# Mutating a minibinder against an HD domain-containing protein

The target is an HD domain-containing protein from Bacillota.

Target sequence: MPLDIPTFEKNLDHELMEENLLYNWVDSLPEEYAVEMRELYEEMAERKTVESQIYKAIDGLEALIQHNMSDLSTWIPKEFELNLTYADDKVAFSDYLKSLRQAIREDTIQKIDEAK

Starting minibinder: GRRYYYFADPRRNVVPIFFEDPNVRYIVIPFGARLDDDGRIVGPRRMFAVKLRNREVIGVAYRRLDPDEEYTLDEAVELSERLLDEDYFLVPR

A model of the two together, with the target as the first chain:
């Protein structure tokens, strides 16, 4: 089921590792393409464009949806709390995404309550 | 052409789609893809489409792609484009 399981223990290290992999891949491109691609990725990393903000929000929400669809036995202890609060900062820019995040949170709460 | 934003893993990208109304746009975000031997993105399994009007999010659609099919990224985006006018929103608009 989950191919790309986000874990909260790896949030900072995961992001640093992804950035290093990105620049290595960009540097492997022919020079004329590498310059443009690096500029695009710097734009996305600064989270200044609506596209980058939406991507970061959707990436977080997708992870939460996958956790809600998984068996609770696959959750680590920290996820019982973190699945309730994760990505709230990522959706703050959008009323629609905040509402979606709240709906996902309600599903998480129901899932946990049904297991008690 | 479509513009792709790649993140640390090139299998993760954002693909904007423009409509005749210049104030409406979709952004397609594929998940579950892999790179083939030529470095092309293939086999996305899930797609999120985010609808914008005047730079504000007004809808999100989610679609699981057929697990028995292998789509190129362009095929998956084209499918998502055809379905964005359908009401697949995860939350009431």
């Amino acid at each position: 089921m989950p191919l790309d399981i986000p874990t909260f223990e790896k949030n900072l290290d995961h992001e640093l590792m992804e950035e290093n992999l990105l620049y290595n891949w960009v540097d492997s491109l022919p020079e004329e393409y590498a310059v443009e691609m690096r500029e695009l990725y710097e734009e996305m990393a600064e989270r200044k464009t609506v596209e980058s903000q939406i991507y970061k929000a959707i990436d977080g929400l997708e992870a939460l949806i996958q956790h809600n669809m998984s068996d609770l036995s696959t959750w680590i202890p920290k996820e019982f709390e973190l699945n309730l609060t994760y990505a709230d900062d990522k959706v703050a820019f959008s009323d629609y995404l905040k509402s979606l995040r709240q709906a996902i949170r309600e599903d998480t709460i129901q899932k946990i309550d049904e297991a008690k | 052409g479509r513009r792709y934003y790649y993140f640390a893993d090139p299998r993760r990208n954002v693909v904007p789609i423009f409509f005749e109304d210049p104030n409406v746009r979709y952004i397609v975000i594929p998940f579950g893809a892999r790179l083939d031997d030529d470095g092309r993105i293939v086999g996305p399994r899930r797609m999120f489409a985010v609808k914008l009007r005047n730079r504000e999010v007004i809808g999100v659609a989610y679609r699981r792609l057929d697990p028995d099919e292998e789509y190129t990224l362009d095929e998956a985006v084209e499918l998502s484009e055809r379905l964005l006018d359908e009401d697949y929103f995860l939350v009431p608009r």

All structures and binding outcomes here are computational predictions, and none has been measured.

1. Following Tyr88Arg, predicted binding to the target is enhanced. Neither the tyrosine nor the arginine in this binder loop makes lasting contact with the target, so the contacts don't explain the gain. This design becomes the parent sequence, on which the next mutations are made.

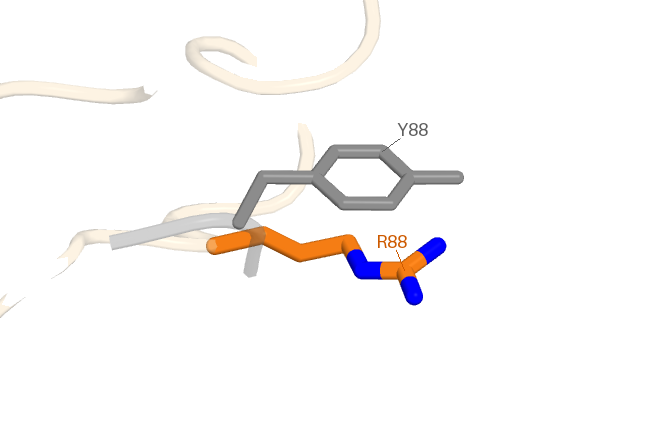
Tyr88Arg, with no target residue near enough to draw; in close-ups, old side chains are gray, new ones orange and target residues blue. Dashes in these pictures mark polar contacts in a single prediction; the description keeps to bonds found in a majority of the models.

2. Tyr5Arg leaves the design an equally good binder, as modelled. The tyrosine, in the binder's first strand, has no stable partner in the parent. Arginine lays its long stem against target Leu40 and forms a salt bridge with target Glu43, and the binder settles into a different position. The chemistry fits, but brings no clear advantage, and the parent stays.

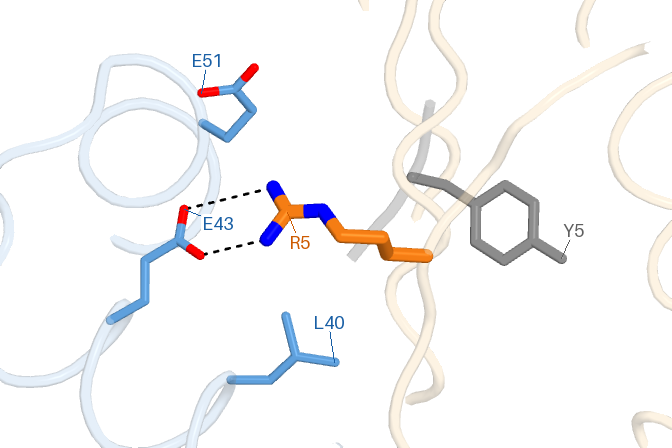
Tyr5Arg near target Leu40, Glu43 and Glu51, with the old binder laid onto the new pose.

3. Arg55Gln, Arg64Tyr and Leu90His are tested together, and the predicted verdict is a large loss. Tyr64 keeps the arginine's contact with target Met69 and adds a hydrogen bond to target Gln66. However, neutral Gln55 gives up a salt bridge to target Glu51, and the more polar His90 loses the leucine's contact with target Leu100. The binder also moves, and its Val91 loses a backbone hydrogen bond to target Tyr96. These losses probably outweigh the new bond.

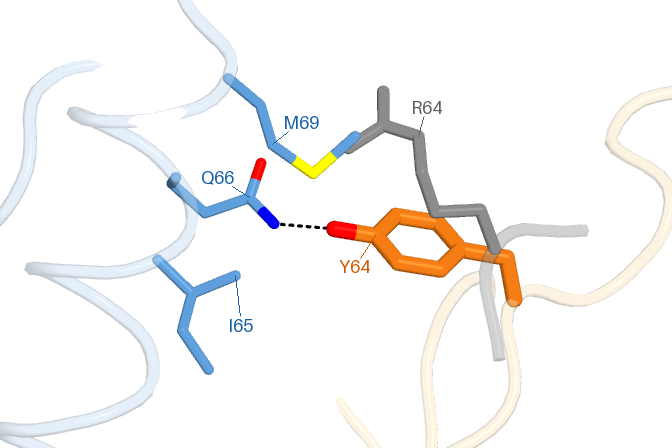
Arg64Tyr beside target Ile65, Gln66 and Met69.

4. Judged against the parent sequence, the variant with Tyr5Arg, Pro30Leu and Ala76Val has a firmer predicted hold. Arg5 again meets target Leu40 and Glu43, while binder positions 30 and 76 have no regular partner before or after. The binder repositions, bringing its Phe7, Pro10 and Pro16 against target Leu40, Leu22 and Tyr55, respectively. Since Tyr5Arg alone was neutral, the other mutations may help indirectly, perhaps through the binder's fold. All three carry forward.

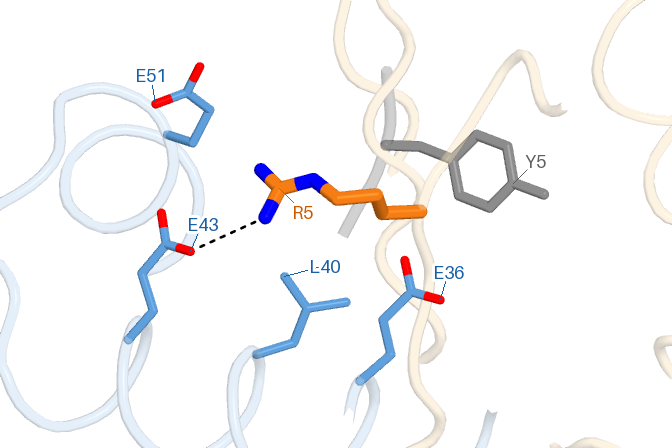
Tyr5Arg near target Glu36, Leu40, Glu43 and Glu51, with the old binder laid onto the new pose.

5. The sequence containing Arg2Met, Phe18Asn and Pro92Arg is predicted to bind more loosely. Methionine cannot keep Arg2's salt bridge to target Glu36, and the small, polar asparagine loses the contacts that Phe18's ring made with target Met44 and Glu51. Pro92 only grazed target Tyr96, so the first two changes look like the costlier ones. The parent is kept.

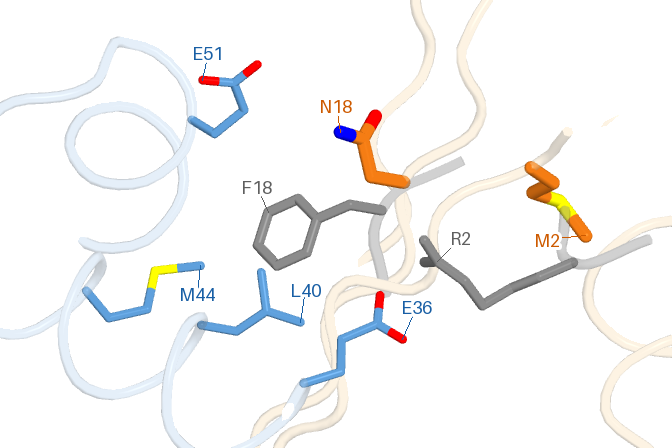
Phe18Asn and Arg2Met, with target Glu36, Leu40, Met44 and Glu51.

6. Under Ala8Met, Phe31Ile and Phe48Tyr, the modelled interface becomes weaker. Met8 adds contacts with target Ile5 and Tyr41, and Tyr48 hydrogen-bonds to target Glu62. But where Phe31 spanned target Ile58, Asp59 and Glu62, isoleucine reaches only Glu62, and binder Val91 lets go of target Tyr96. A broad ring may cover this stretch of helix better than a branched side chain, though the mutations are not tested separately.

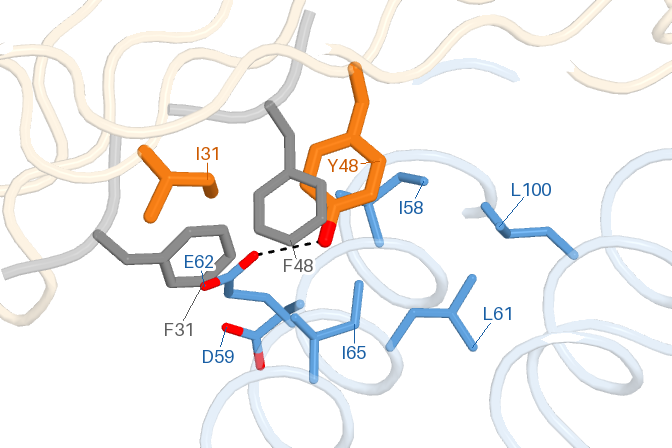
Phe48Tyr and Phe31Ile among target Ile58, Asp59, Glu62, Ile65 and Leu100.

7. Following Ile27Ser, Leu52Phe and Val91Thr, predicted binding is sharply reduced. Ile27 rested against target Glu51 and Ile54, which the short serine hardly reaches. Threonine is shaped like valine but carries a hydroxyl, and it loses Val91's contacts with target Tyr96, Ser99 and Leu100. Binder Leu90 takes over the backbone bond to Tyr96, and Phe52 touches more target surface, but this apparently cannot offset making two hydrophobic positions polar.

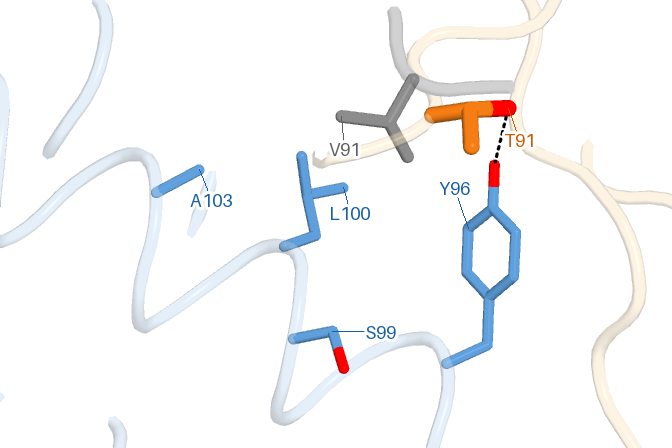
Val91Thr beside target Tyr96, Ser99, Leu100 and Ala103.

8. Pro10Glu, Arg11Glu and Arg46Ser leave the binder about as good as its parent in the prediction. The glutamates abandon loop contacts with target Glu18 and Leu22, which suggests those contacts are dispensable. Ser46 loses the arginine's salt bridge to target Glu62, but neighbouring binder Arg45 forms one in its place, possibly cushioning the change. The parent stays.

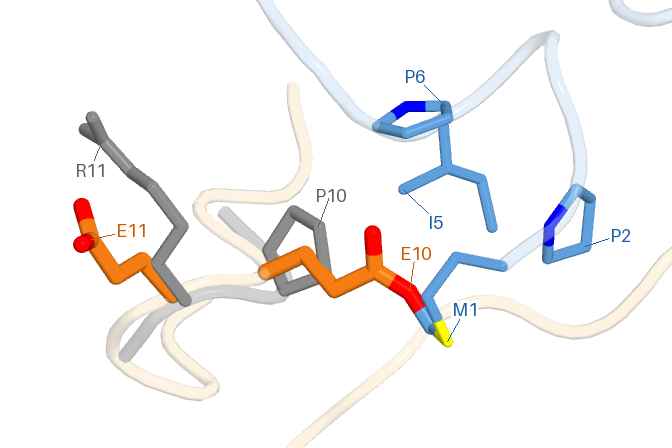
Pro10Glu and Arg11Glu near target Met1, Pro2, Ile5 and Pro6, with the old binder laid onto the new pose.

9. Pro16Phe is next, and its computed verdict is a loss. Both residues, in the binder's second strand, touch target Tyr55. With the larger ring, though, the binder moves: its Phe7 parts from target Met44 and Tyr55, and its Arg5 from target Leu40. Compact proline seems to leave room for these neighbours to reach the target.

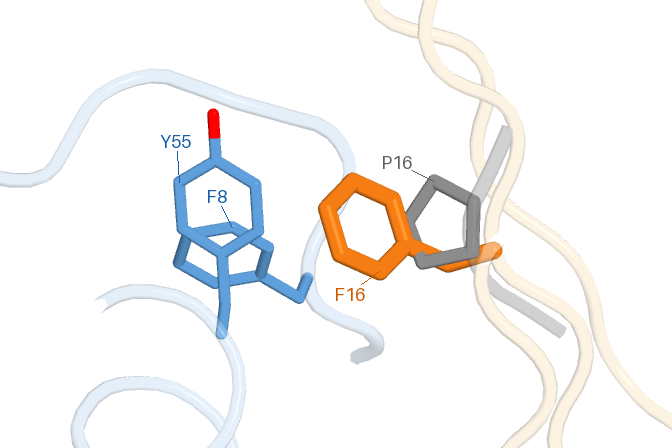
Pro16Phe beside target Phe8 and Tyr55.

10. Compared with the parent sequence, the variant with Arg5Trp, Phe7Ile and Leu52Phe has a looser predicted hold. Tryptophan still covers target Leu40 but cannot form the salt bridge to target Glu43. Ile7 keeps target Leu40 and Met44 and adds Tyr41, yet misses Met37 and Tyr55, which the phenylalanine reached. Phe52 again spreads over target Val50, Glu51 and Ile54. The lost charge and shorter reach are plausible causes.

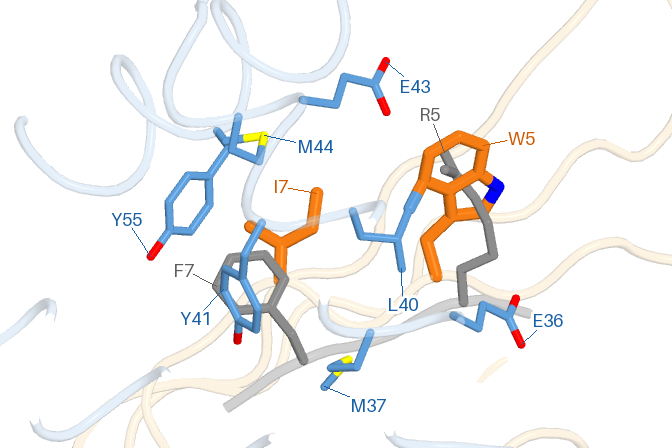
Phe7Ile and Arg5Trp among target Met37, Leu40, Tyr41, Glu43, Met44 and Tyr55.

11. The sequence containing Phe18Arg, Leu52Met and Val57Phe is expected to bind much more loosely. Arg18 trades contact with target Met44 for a salt bridge to target Glu43. Met52 and Phe57 keep their predecessors' partners and add target Val50 and Ser94, respectively. Yet the binder is displaced, its Val60 leaving target Leu100 and its Val91 no longer nestling against target Tyr96. Phe57 may be too bulky for the valine's place among target Ile54, Tyr96 and Leu97.

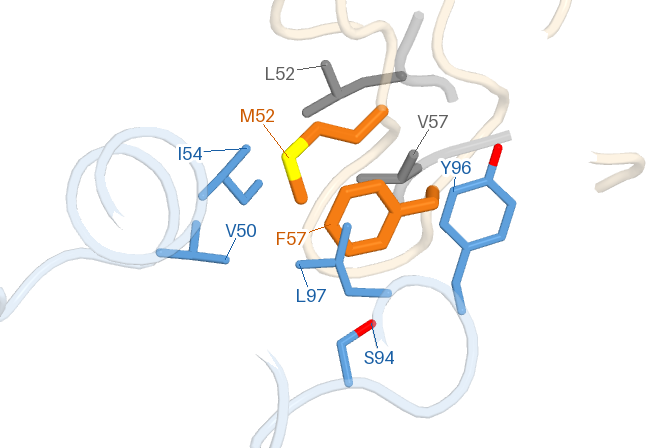
Val57Phe and Leu52Met among target Val50, Ile54, Ser94, Tyr96 and Leu97.

12. Under Pro16Leu, Phe48Met and Phe89Leu, the predicted interface becomes weaker. Each new residue keeps the same partners on the target: Tyr55 for Leu16; Ile58, Glu62 and Ile65 for Met48; and, faintly, Tyr96 for Leu89. As with Pro16Phe, however, binder Phe7 loses target Tyr55, again hinting that position 16 should stay compact. Flexible methionine may also fit less snugly than a rigid ring.

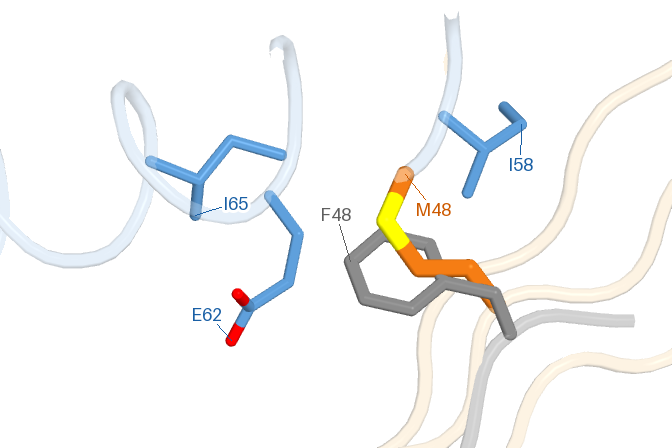
Phe48Met against target Ile58, Glu62 and Ile65.

13. Following Arg11Val, Phe48Arg and Gly59Ser, computed binding is greatly reduced. Val11 finds hydrophobic company in target Leu21, Leu22 and Trp25, and Ser59, like the glycine, only brushes target Tyr96. Arg48 forms salt bridges with target Asp59 and Glu62 but gives up target Ile65. The binder reorients, and its Phe7 loses target Met44 and Tyr55. Despite the nearby acids, position 48 seems better suited to a nonpolar ring.

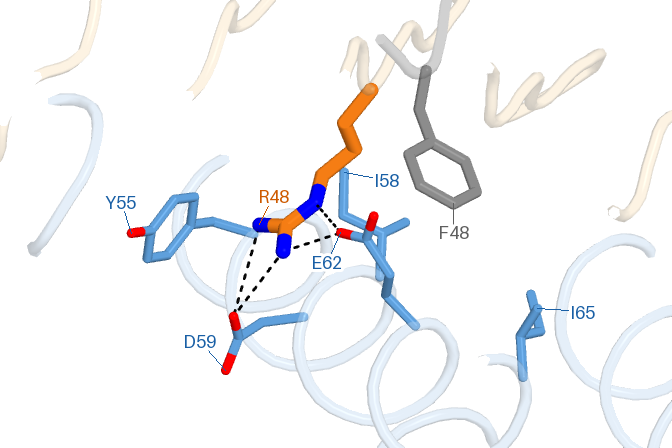
Phe48Arg among target Tyr55, Ile58, Asp59, Glu62 and Ile65.

14. Asp74Glu leaves predicted binding essentially unchanged. The mutation lengthens a side chain in the binder's helix while keeping its charge, and neither version engages the target. The parent stays.

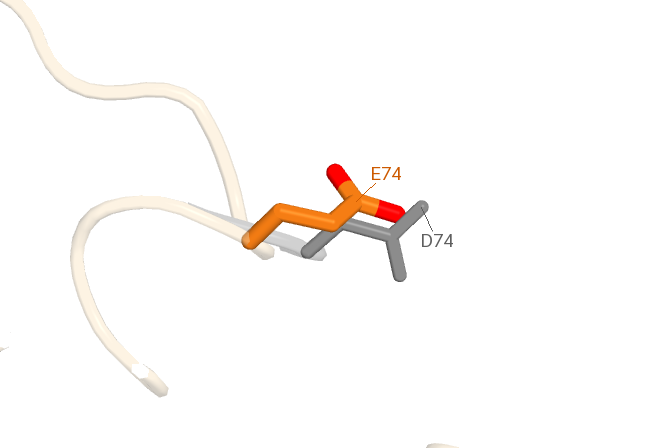
Asp74Glu, with no target residue close enough to draw.

15. Tyr6Phe, Pro44Ala and Glu81Arg are combined, and the predicted verdict is a gain. Tyr6 only skimmed target Leu40, whereas phenylalanine, lacking the hydroxyl, settles against the largely nonpolar target Tyr33 and Met37. Elsewhere, binder Arg12 gains a hydrogen bond to target Tyr55, and binder Leu52 reaches target Val50. Positions 44 and 81 make no lasting contact either way. Phe6 offers the most direct explanation, but is not tested alone. All three join the parent sequence.

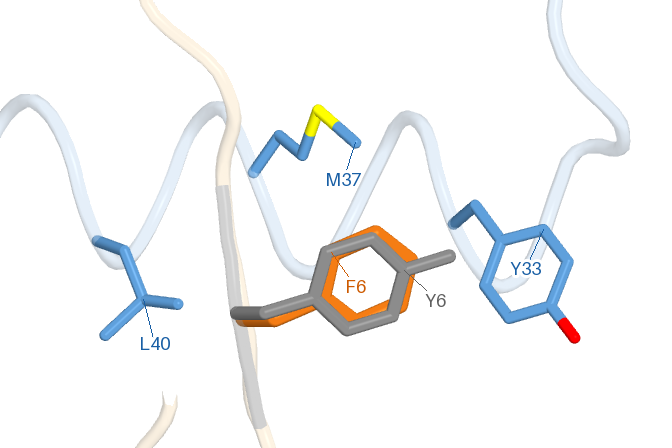
Tyr6Phe beside target Tyr33, Met37 and Leu40.

16. Against this new parent, the variant with Arg5Ile, Ala8Trp and Leu52Tyr has a looser modelled hold. Ile5 keeps target Leu40 but loses target Glu36 and the salt bridge to Glu43. Trp8 finds no partners beyond the alanine's, while Tyr52 adds a hydrogen bond to target Glu51. Binder Phe6 also leaves target Tyr33 and Met37, and binder Phe7 leaves Tyr55, so a poorer fit along the first strand may be responsible.

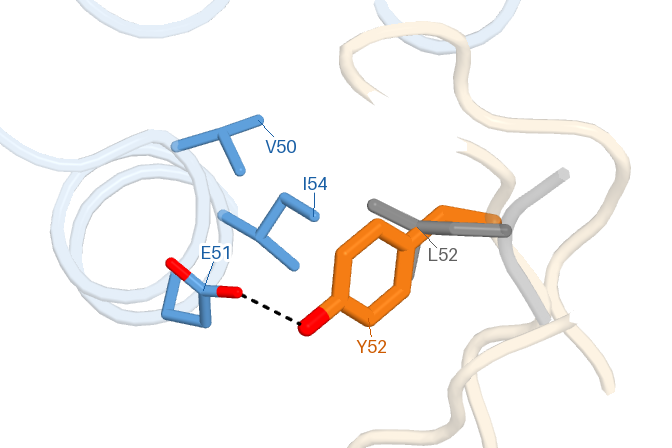
Leu52Tyr beside target Val50, Glu51 and Ile54.

17. The sequence containing Arg12Leu is predicted to bind more loosely. From its binder loop, Arg12 hydrogen-bonds to target Tyr55 and forms a salt bridge with target Asp59. Leucine can do neither and finds no replacement partner. With no other mutation present, this is good evidence that the model favors a long, positively charged side chain here.

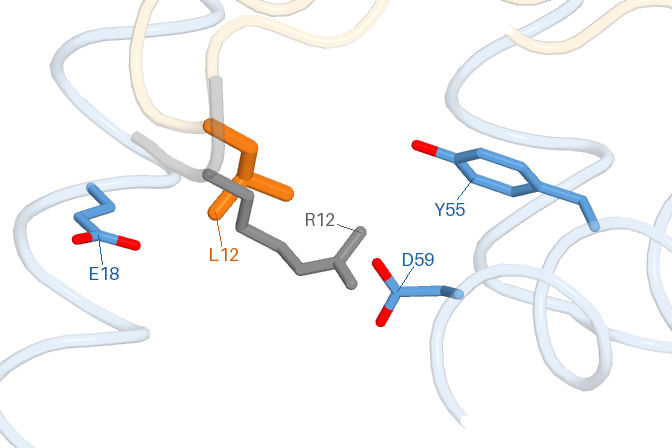
Arg12Leu near target Glu18, Tyr55 and Asp59.

18. Under Leu35Arg, Val60Ile and Val91Lys, the predicted interface becomes much weaker. Arg35 loses the leucine's light contact with target Trp25 and Met37. Ile60 keeps its backbone bond to target Tyr96 but, although larger than valine, no longer touches target Ile58 or Leu100. Charged Lys91 loses target Ser99 and Leu100 and only grazes Tyr96, whose backbone bond passes to binder Leu90. The two valines appear to suit this hydrophobic patch better.

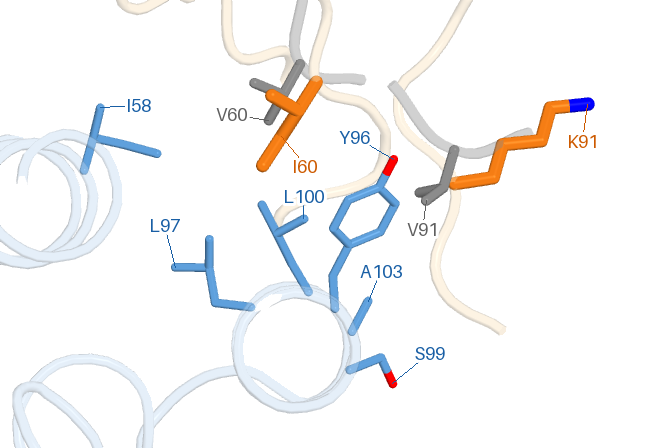
Val60Ile and Val91Lys among target Ile58, Tyr96, Leu97, Ser99, Leu100 and Ala103.

The best sequence is design 15, which carries Tyr5Arg, Tyr6Phe, Pro30Leu, Pro44Ala, Ala76Val, Glu81Arg and Tyr88Arg. Its interface is modelled with confidence, and it is predicted to bind far better than the starting design.

Final sequence: GRRYRFFADPRRNVVPIFFEDPNVRYIVILFGARLDDDGRIVGARRMFAVKLRNREVIGVAYRRLDPDEEYTLDEVVELSRRLLDEDRFLVPR

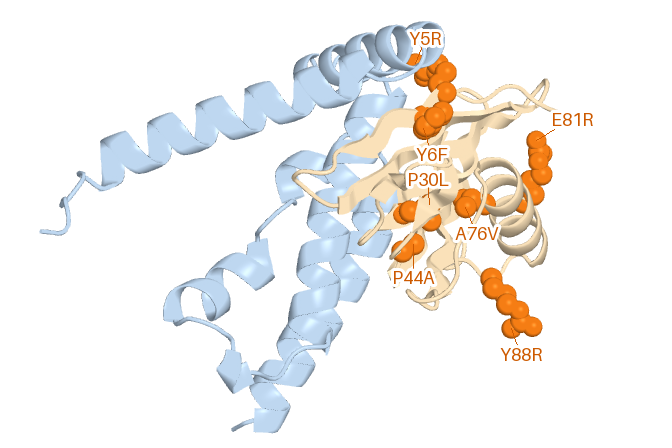
The final complex, with the target in pale blue, the binder in pale orange and side chains that differ from the start as orange spheres.

For this target, the predictions favor a well-fitted hydrophobic surface on the binder's strands. Binder Phe6, Phe7 and Phe18 together cover target Tyr33, Met37, Leu40 and Met44, with compact binder Pro16 against target Tyr55. Binder Ile27, Ile29, Phe31, Phe48, Val50 and Leu52 follow the target helix bearing Ile54, Ile58 and Ile65. Around target Tyr96 and Leu100, small nonpolar side chains are preferred: binder Val57, Val60 and Val91, the last two also bonding to Tyr96 through their backbones, with Leu90 alongside.

Positive charge is favored where it can reach the target's acids without replacing that hydrophobic cover. Binder Arg12, paired with target Asp59 and Tyr55, has the clearest support. Binder Arg5 suits target Glu43, although it brought no gain alone.

The predictions argue against polar or charged replacements at binder positions 18, 27, 48, 90 and 91, and against extra bulk at 8, 16, 52, 57 and 60, though only position 16 was tested alone. An added salt bridge or hydrogen bond tends not to pay when the surrounding nonpolar fit suffers.